# Designing a minibinder against an Oscillospiraceae receiver domain

The target is a cyclic-phosphate processing Receiver domain-containing protein from Oscillospiraceae, possibly just one domain of it.

Target sequence: MGLKLFVDDTRDFPKGYECVRSYDDCIMYFRLFGDFDHVSLDYHLGEEHTGLDILKWMKENGKEPKHINIHSNHIVGMREMKKYAEENFKNSVITMNTLYK

Its site centres on a helical stretch bearing Asp24, Asp25, Met28, Tyr29, Arg31 and Leu32. A target strand adds Glu18, Cys19 and Val20, and loops supply Asp9, Thr10, Asp12, Arg21, Ser22 and Phe33. The binder has 92 residues and faces this surface with helices 1 and 4.

Starting binder: MDEEELKKLVKIWLKLINAVMKDDTKEFRKYAKQMYELLKDETSEKAKKYLKHLFSLINAFEKGDEKEVRKYLKKMRKTLMEMLDEVLKENQ

Every structure and effect here comes from comparing computed models, and none is measured in an experiment. In each round, a script mutates the current lead, meaning the best design so far.

## Round 1

Q: Binder Lys7, in helix 1, rests against target Leu32 and Phe33. What does mutating lysine 7 to isoleucine do to binding?

A: It weakens predicted binding, so Lys7 stays. The variant cannot be placed reliably on the target. A branched side chain may fit this spot less well than lysine's long, flexible one.

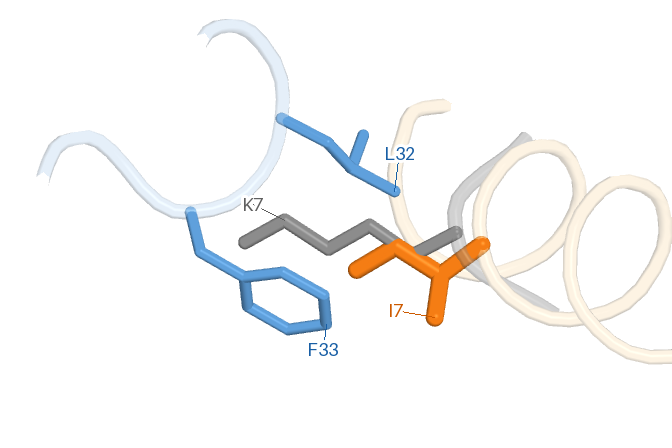
Lysine 7 to isoleucine beside target Leu32 and Phe33, with the old side chain gray, the new one orange and target residues blue. Here and below, any dashes link polar atoms that lie close in one sampled model; only those that persist from model to model count as bonds in the text.

## Round 2

Q: Binder Lys11, one turn further along, lies against target Phe33. A quick check on lysine 11 to serine: gain, loss, or wash?

A: A predicted wash, and the current lead keeps Lys11. Serine only grazes target Tyr29 and Phe33, which suggests that lysine's packing brings little net benefit.

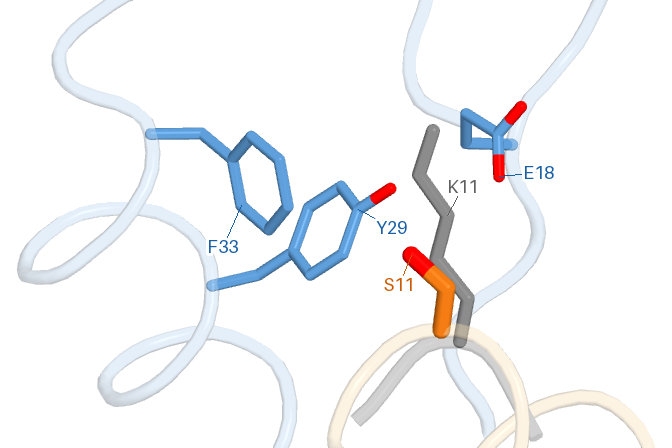
Lysine 11 to serine, near target Glu18, Tyr29 and Phe33.

## Round 3

Q: Binder Arg77, in helix 4, touches target Asp24 and Asp25, forming a salt bridge (a pairing of opposite charges) with the latter. How does arginine 77 to lysine affect affinity?

A: Predicted affinity decreases, and Arg77 remains. No dependable bound arrangement emerges. Since lysine is also positive, arginine's reach and its broad, hydrogen-bonding tip probably matter as well as its charge.

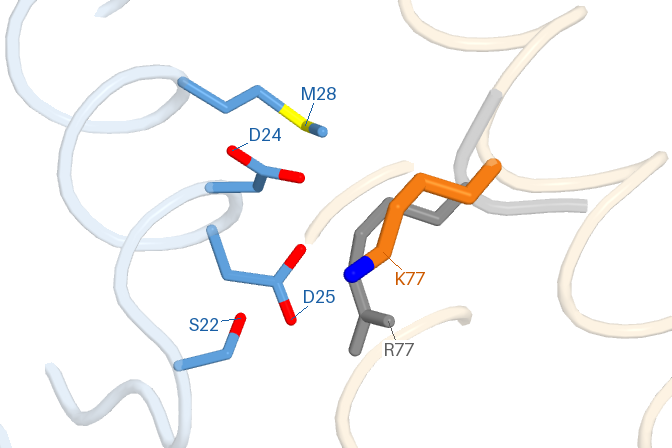
Arginine 77 to lysine, with target Ser22, Asp24, Asp25 and Met28.

## Round 4

Q: Binder Lys15, in helix 1, makes no consistent contact with the target. What does lysine 15 to arginine do to binding?

A: It strengthens modelled binding, and this variant becomes the current lead. Arg15 forms a salt bridge with target Glu18, while binder Met81 loses contact with target Met28. The longer side chain likely helps by reaching an acid that lysine does not hold.

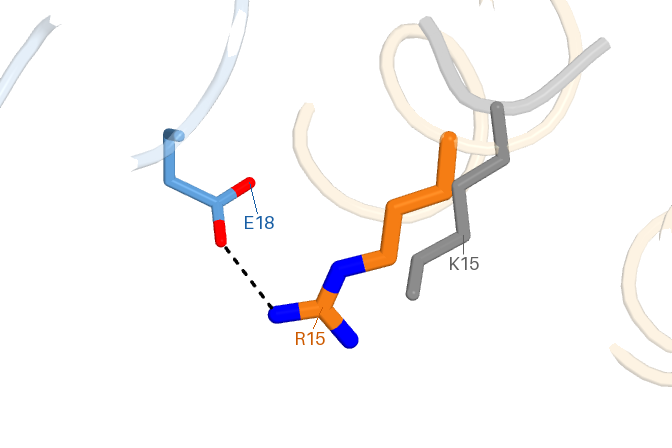
Lysine 15 to arginine, shown with target Glu18.

## Round 5

Q: Binder Arg15 now pairs with target Glu18. Is arginine 15 to glutamate a gain, a loss, or a wash?

A: A predicted loss, so Arg15 carries forward. The variant's placement is uncertain, but reversing the charge presumably replaces an attraction with repulsion between two acids.

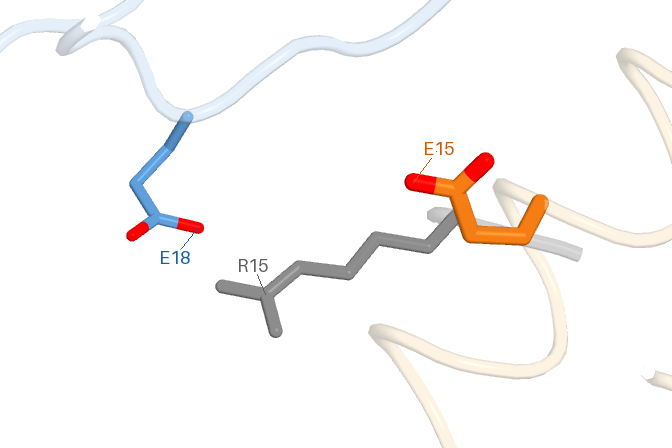
Arginine 15 to glutamate, shown with target Glu18.

## Round 6

Q: Binder Ile12, Met35 and Leu57, in helices 1, 2 and 3 respectively, have no regular partners on the target. What happens to affinity with isoleucine 12 to leucine, methionine 35 to leucine and leucine 57 to alanine together?

A: Computed affinity falls sharply, and all three are discarded. There is no trustworthy model of the complex, and the earlier contacts do not explain the drop. The binder's own helix packing may suffer, but no single mutation can be blamed.

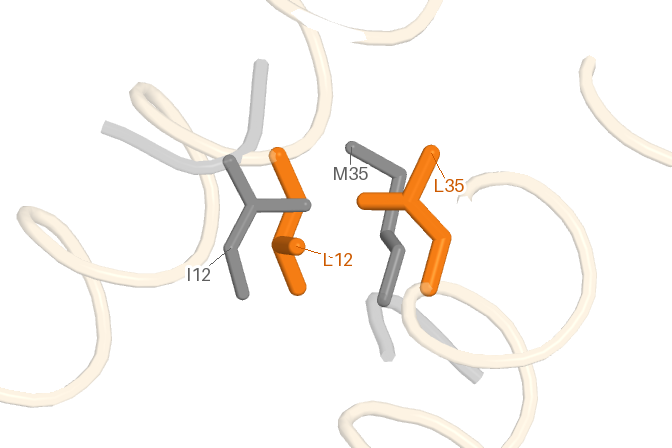
Isoleucine 12 to leucine and methionine 35 to leucine, with no target residue near enough to draw.

## Round 7

Q: Binder Ile17, in helix 1, leans on target Arg21. What does isoleucine 17 to lysine do to binding?

A: Binding is predicted to weaken, so Ile17 stays. The new contacts are unresolved. Plausibly, lysine gives up nonpolar packing and puts a positive charge beside the positive arginine.

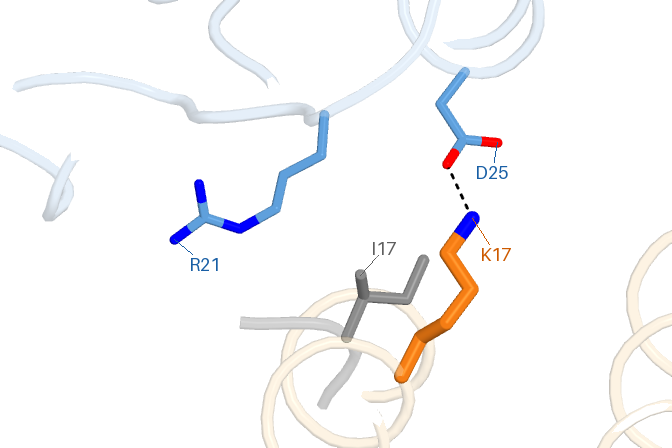
Isoleucine 17 to lysine, near target Arg21 and Asp25.

## Round 8

Q: Binder Leu84, in helix 4, sits among target Met28, Arg31 and Leu32. A quick check on leucine 84 to lysine: gain, loss, or wash?

A: A computed loss, and the current lead is unchanged. The model finds no convincing way to seat this variant. A charged amine is probably costly between two hydrophobic residues and next to an arginine.

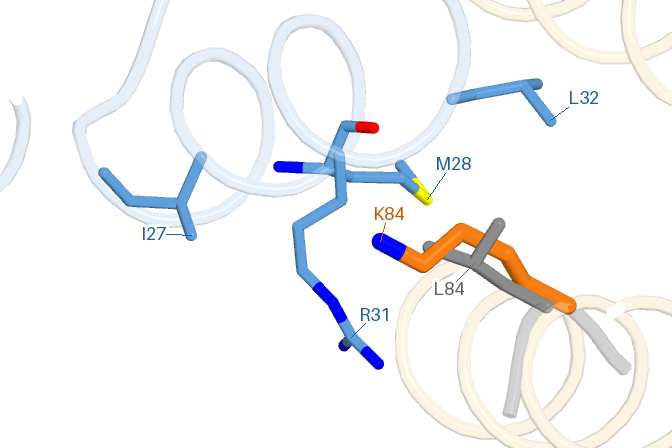
Leucine 84 to lysine, laid onto the earlier design's pose, with target Ile27, Met28, Arg31 and Leu32.

## Round 9

Q: Binder Lys7 still contacts target Leu32 and Phe33. How does lysine 7 to leucine affect affinity?

A: Predicted affinity decreases greatly, so Lys7 is retained. Again the bound geometry is unclear. Both isoleucine and leucine fare worse despite the hydrophobic neighbours, suggesting that lysine's flexibility or charged tip contributes something the contacts do not reveal.

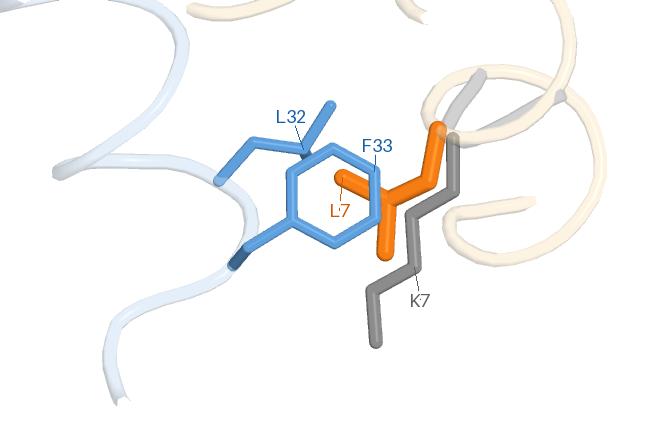
Lysine 7 to leucine, overlaid on the earlier design's pose, beside target Leu32 and Phe33.

## Round 10

Q: Along helix 1, binder Leu14 touches target Val20, Asp25 and Tyr29, binder Asn18 hydrogen-bonds to target Arg21, and binder Lys22 forms a salt bridge with target Asp12. What do leucine 14 to phenylalanine, asparagine 18 to phenylalanine and lysine 22 to isoleucine together do to binding?

A: They weaken predicted binding severely, and none is kept. The complex cannot be modelled with confidence. The new side chains cannot make the two polar links, and the rings may crowd the interface, but these effects cannot be separated.

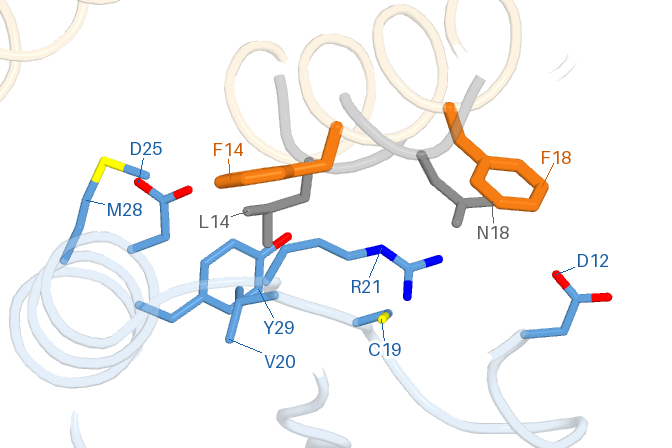
Leucine 14 to phenylalanine and asparagine 18 to phenylalanine, amid target residues including Asp12, Val20, Arg21, Asp25 and Tyr29.

## Round 11

Q: Binder Leu84 lies against target Met28, Arg31 and Leu32. Is leucine 84 to valine a gain, a loss, or a wash?

A: A large predicted gain, making this the current lead. Val84 keeps target Met28 and Leu32 as partners but leaves Arg31. Elsewhere, binder Leu14 picks up target Glu18, and binder Val10 loses target Tyr29. A smaller hydrophobic side chain may let the helices settle more comfortably, though the contacts alone do not explain so large a change.

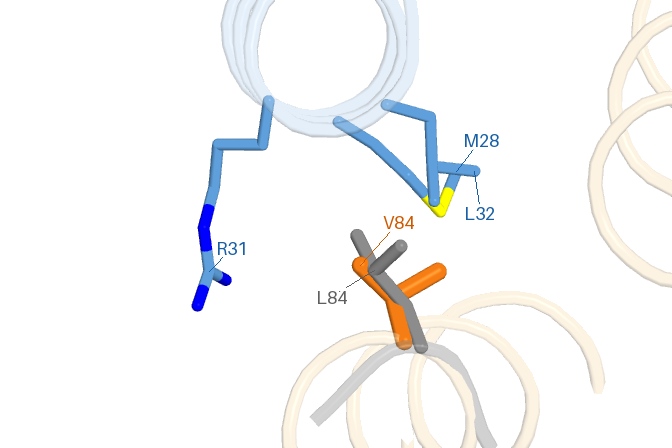
Leucine 84 to valine, with target Met28, Arg31 and Leu32.

## Round 12

Q: Binder Asp85, in helix 4, makes a salt bridge with target Arg31. What is the effect of aspartate 85 to serine on affinity?

A: Modelled affinity decreases, so Asp85 stays. Serine hydrogen-bonds to the same arginine, and binder Val10 regains target Tyr29. A neutral hydrogen bond apparently does not make up for the lost charge pair.

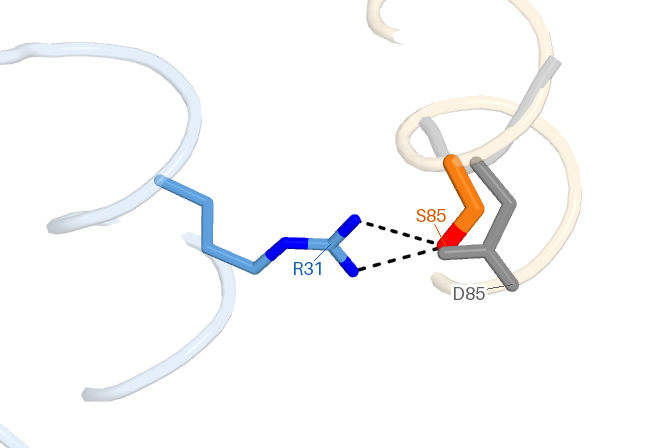
Aspartate 85 to serine, next to target Arg31.

## Round 13

Q: In helix 1, binder Lys11 touches target Phe33, binder Asn18 hydrogen-bonds to target Arg21, and binder Met21 just brushes target Asp9 and Arg21. What do lysine 11 to leucine, asparagine 18 to serine and methionine 21 to valine together do to binding?

A: They strengthen predicted binding, and all three enter the current lead. Leu11 lies against target Glu18 and Phe33, while binder Leu14 gives up that glutamate. Ser18 preserves the hydrogen bond to target Arg21, and Val21 nestles against the same arginine. Closer packing may be responsible, but this round cannot credit any one mutation.

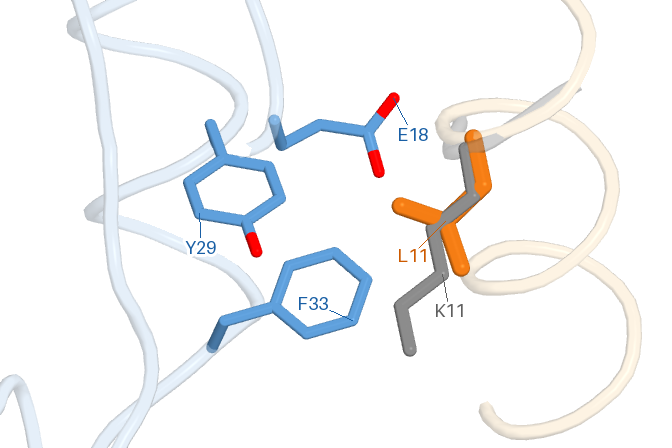
Lysine 11 to leucine, near target Glu18, Tyr29 and Phe33.

## Round 14

Q: Binder Leu11 spans target Glu18 and Phe33. A quick check on leucine 11 to lysine alone: gain, loss, or wash?

A: A predicted loss, so Leu11 remains. Lysine touches only target Phe33, and the contact with target Glu18 returns to binder Leu14. This reversal isolates position 11: leucine helps in this background, probably by covering more of the target's surface.

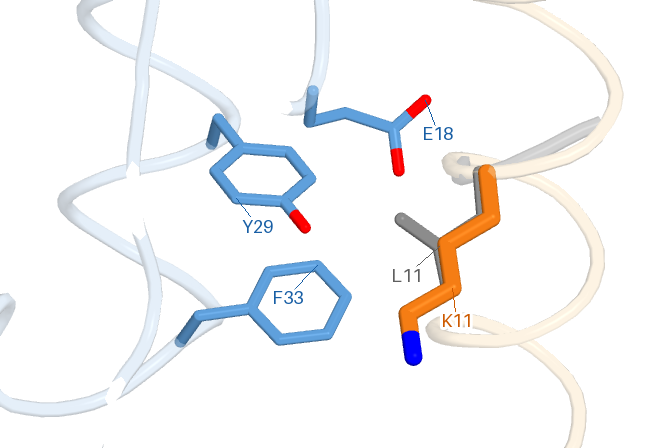
Leucine 11 to lysine, near target Glu18, Tyr29 and Phe33.

## Round 15

Q: Binder Leu88, late in helix 4, rests on target Arg31. How does leucine 88 to histidine affect affinity?

A: Computed affinity drops steeply, and Leu88 is kept. Histidine still touches target Arg31 and adds a hydrogen bond to its backbone, while binder Leu11 gains target Tyr29. These added contacts do not explain the decline. Perhaps shielding the polar ring from water costs more than the bond repays.

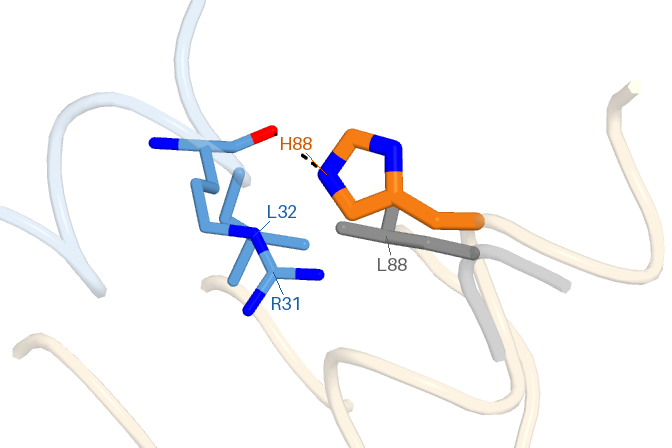
Leucine 88 to histidine, beside target Arg31 and Leu32.

## Round 16

Q: Binder Arg77 presses against target Asp25 and forms a salt bridge with it. What does arginine 77 to tyrosine do to binding?

A: It greatly weakens predicted binding, so Arg77 stays. No reliable placement is found. The bulky, neutral ring cannot form a salt bridge, and lysine also falls short here, so the position likely needs both arginine's charge and its shape.

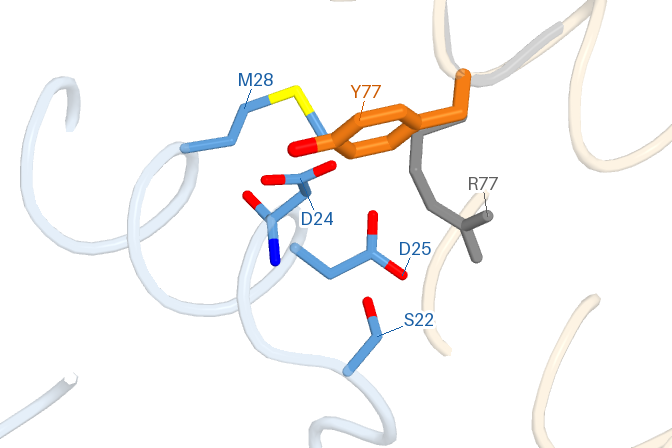
Arginine 77 to tyrosine, superimposed on the earlier design's pose, with target Ser22, Asp24, Asp25 and Met28.

## The resulting design

The best design overall comes from round 13. It carries lysine 11 to leucine, lysine 15 to arginine, asparagine 18 to serine, methionine 21 to valine and leucine 84 to valine. Its interface is modelled confidently, and it is predicted to bind far better than the starting binder.

Final binder: MDEEELKKLVLIWLRLISAVVKDDTKEFRKYAKQMYELLKDETSEKAKKYLKHLFSLINAFEKGDEKEVRKYLKKMRKTLMEMVDEVLKENQ

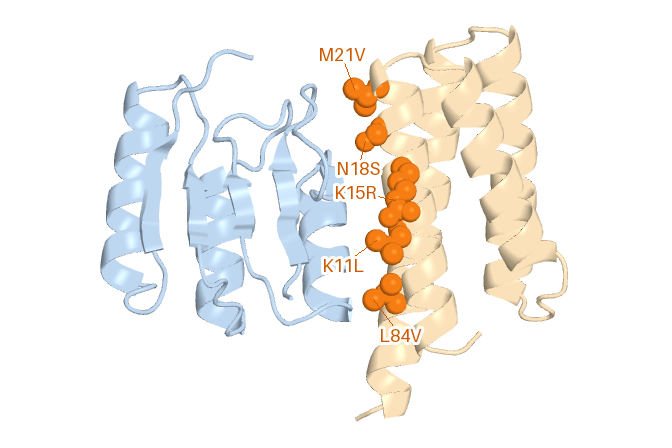
The whole final complex, with the target pale blue, the binder pale orange and side chains that differ from the start as orange spheres.

## What this target wants

The predictions favor hydrophobic side chains of modest size around target Met28, Leu32 and Phe33: valine at binder position 84 and leucine at 11, with another leucine at 88 against target Arg31. Binder position 7 is the exception, where lysine outperforms isoleucine and leucine. Binder Leu6, Val10, Trp13, Leu80 and Met81 also line the interface but remain untested.

Around this patch, the models favor complementary charges: binder Arg15 with target Glu18, binder Arg77 with target Asp25, and binder Asp85 with target Arg31. Arginine does better than lysine opposite both acids. Binder Ile17, Ser18 and Val21 meet target Arg21 through packing and a hydrogen bond, binder Leu14 covers target Val20, Asp25 and Tyr29, and binder Lys22 pairs with target Asp12, although of these five positions only 17 is tested alone.

The predictions argue against lysine at binder positions 17 and 84, histidine at 88, and neutralizing or reversing the salt bridges. They also suggest caution with combined mutations that add aromatic bulk to helix 1 or alter hydrophobic residues away from the interface.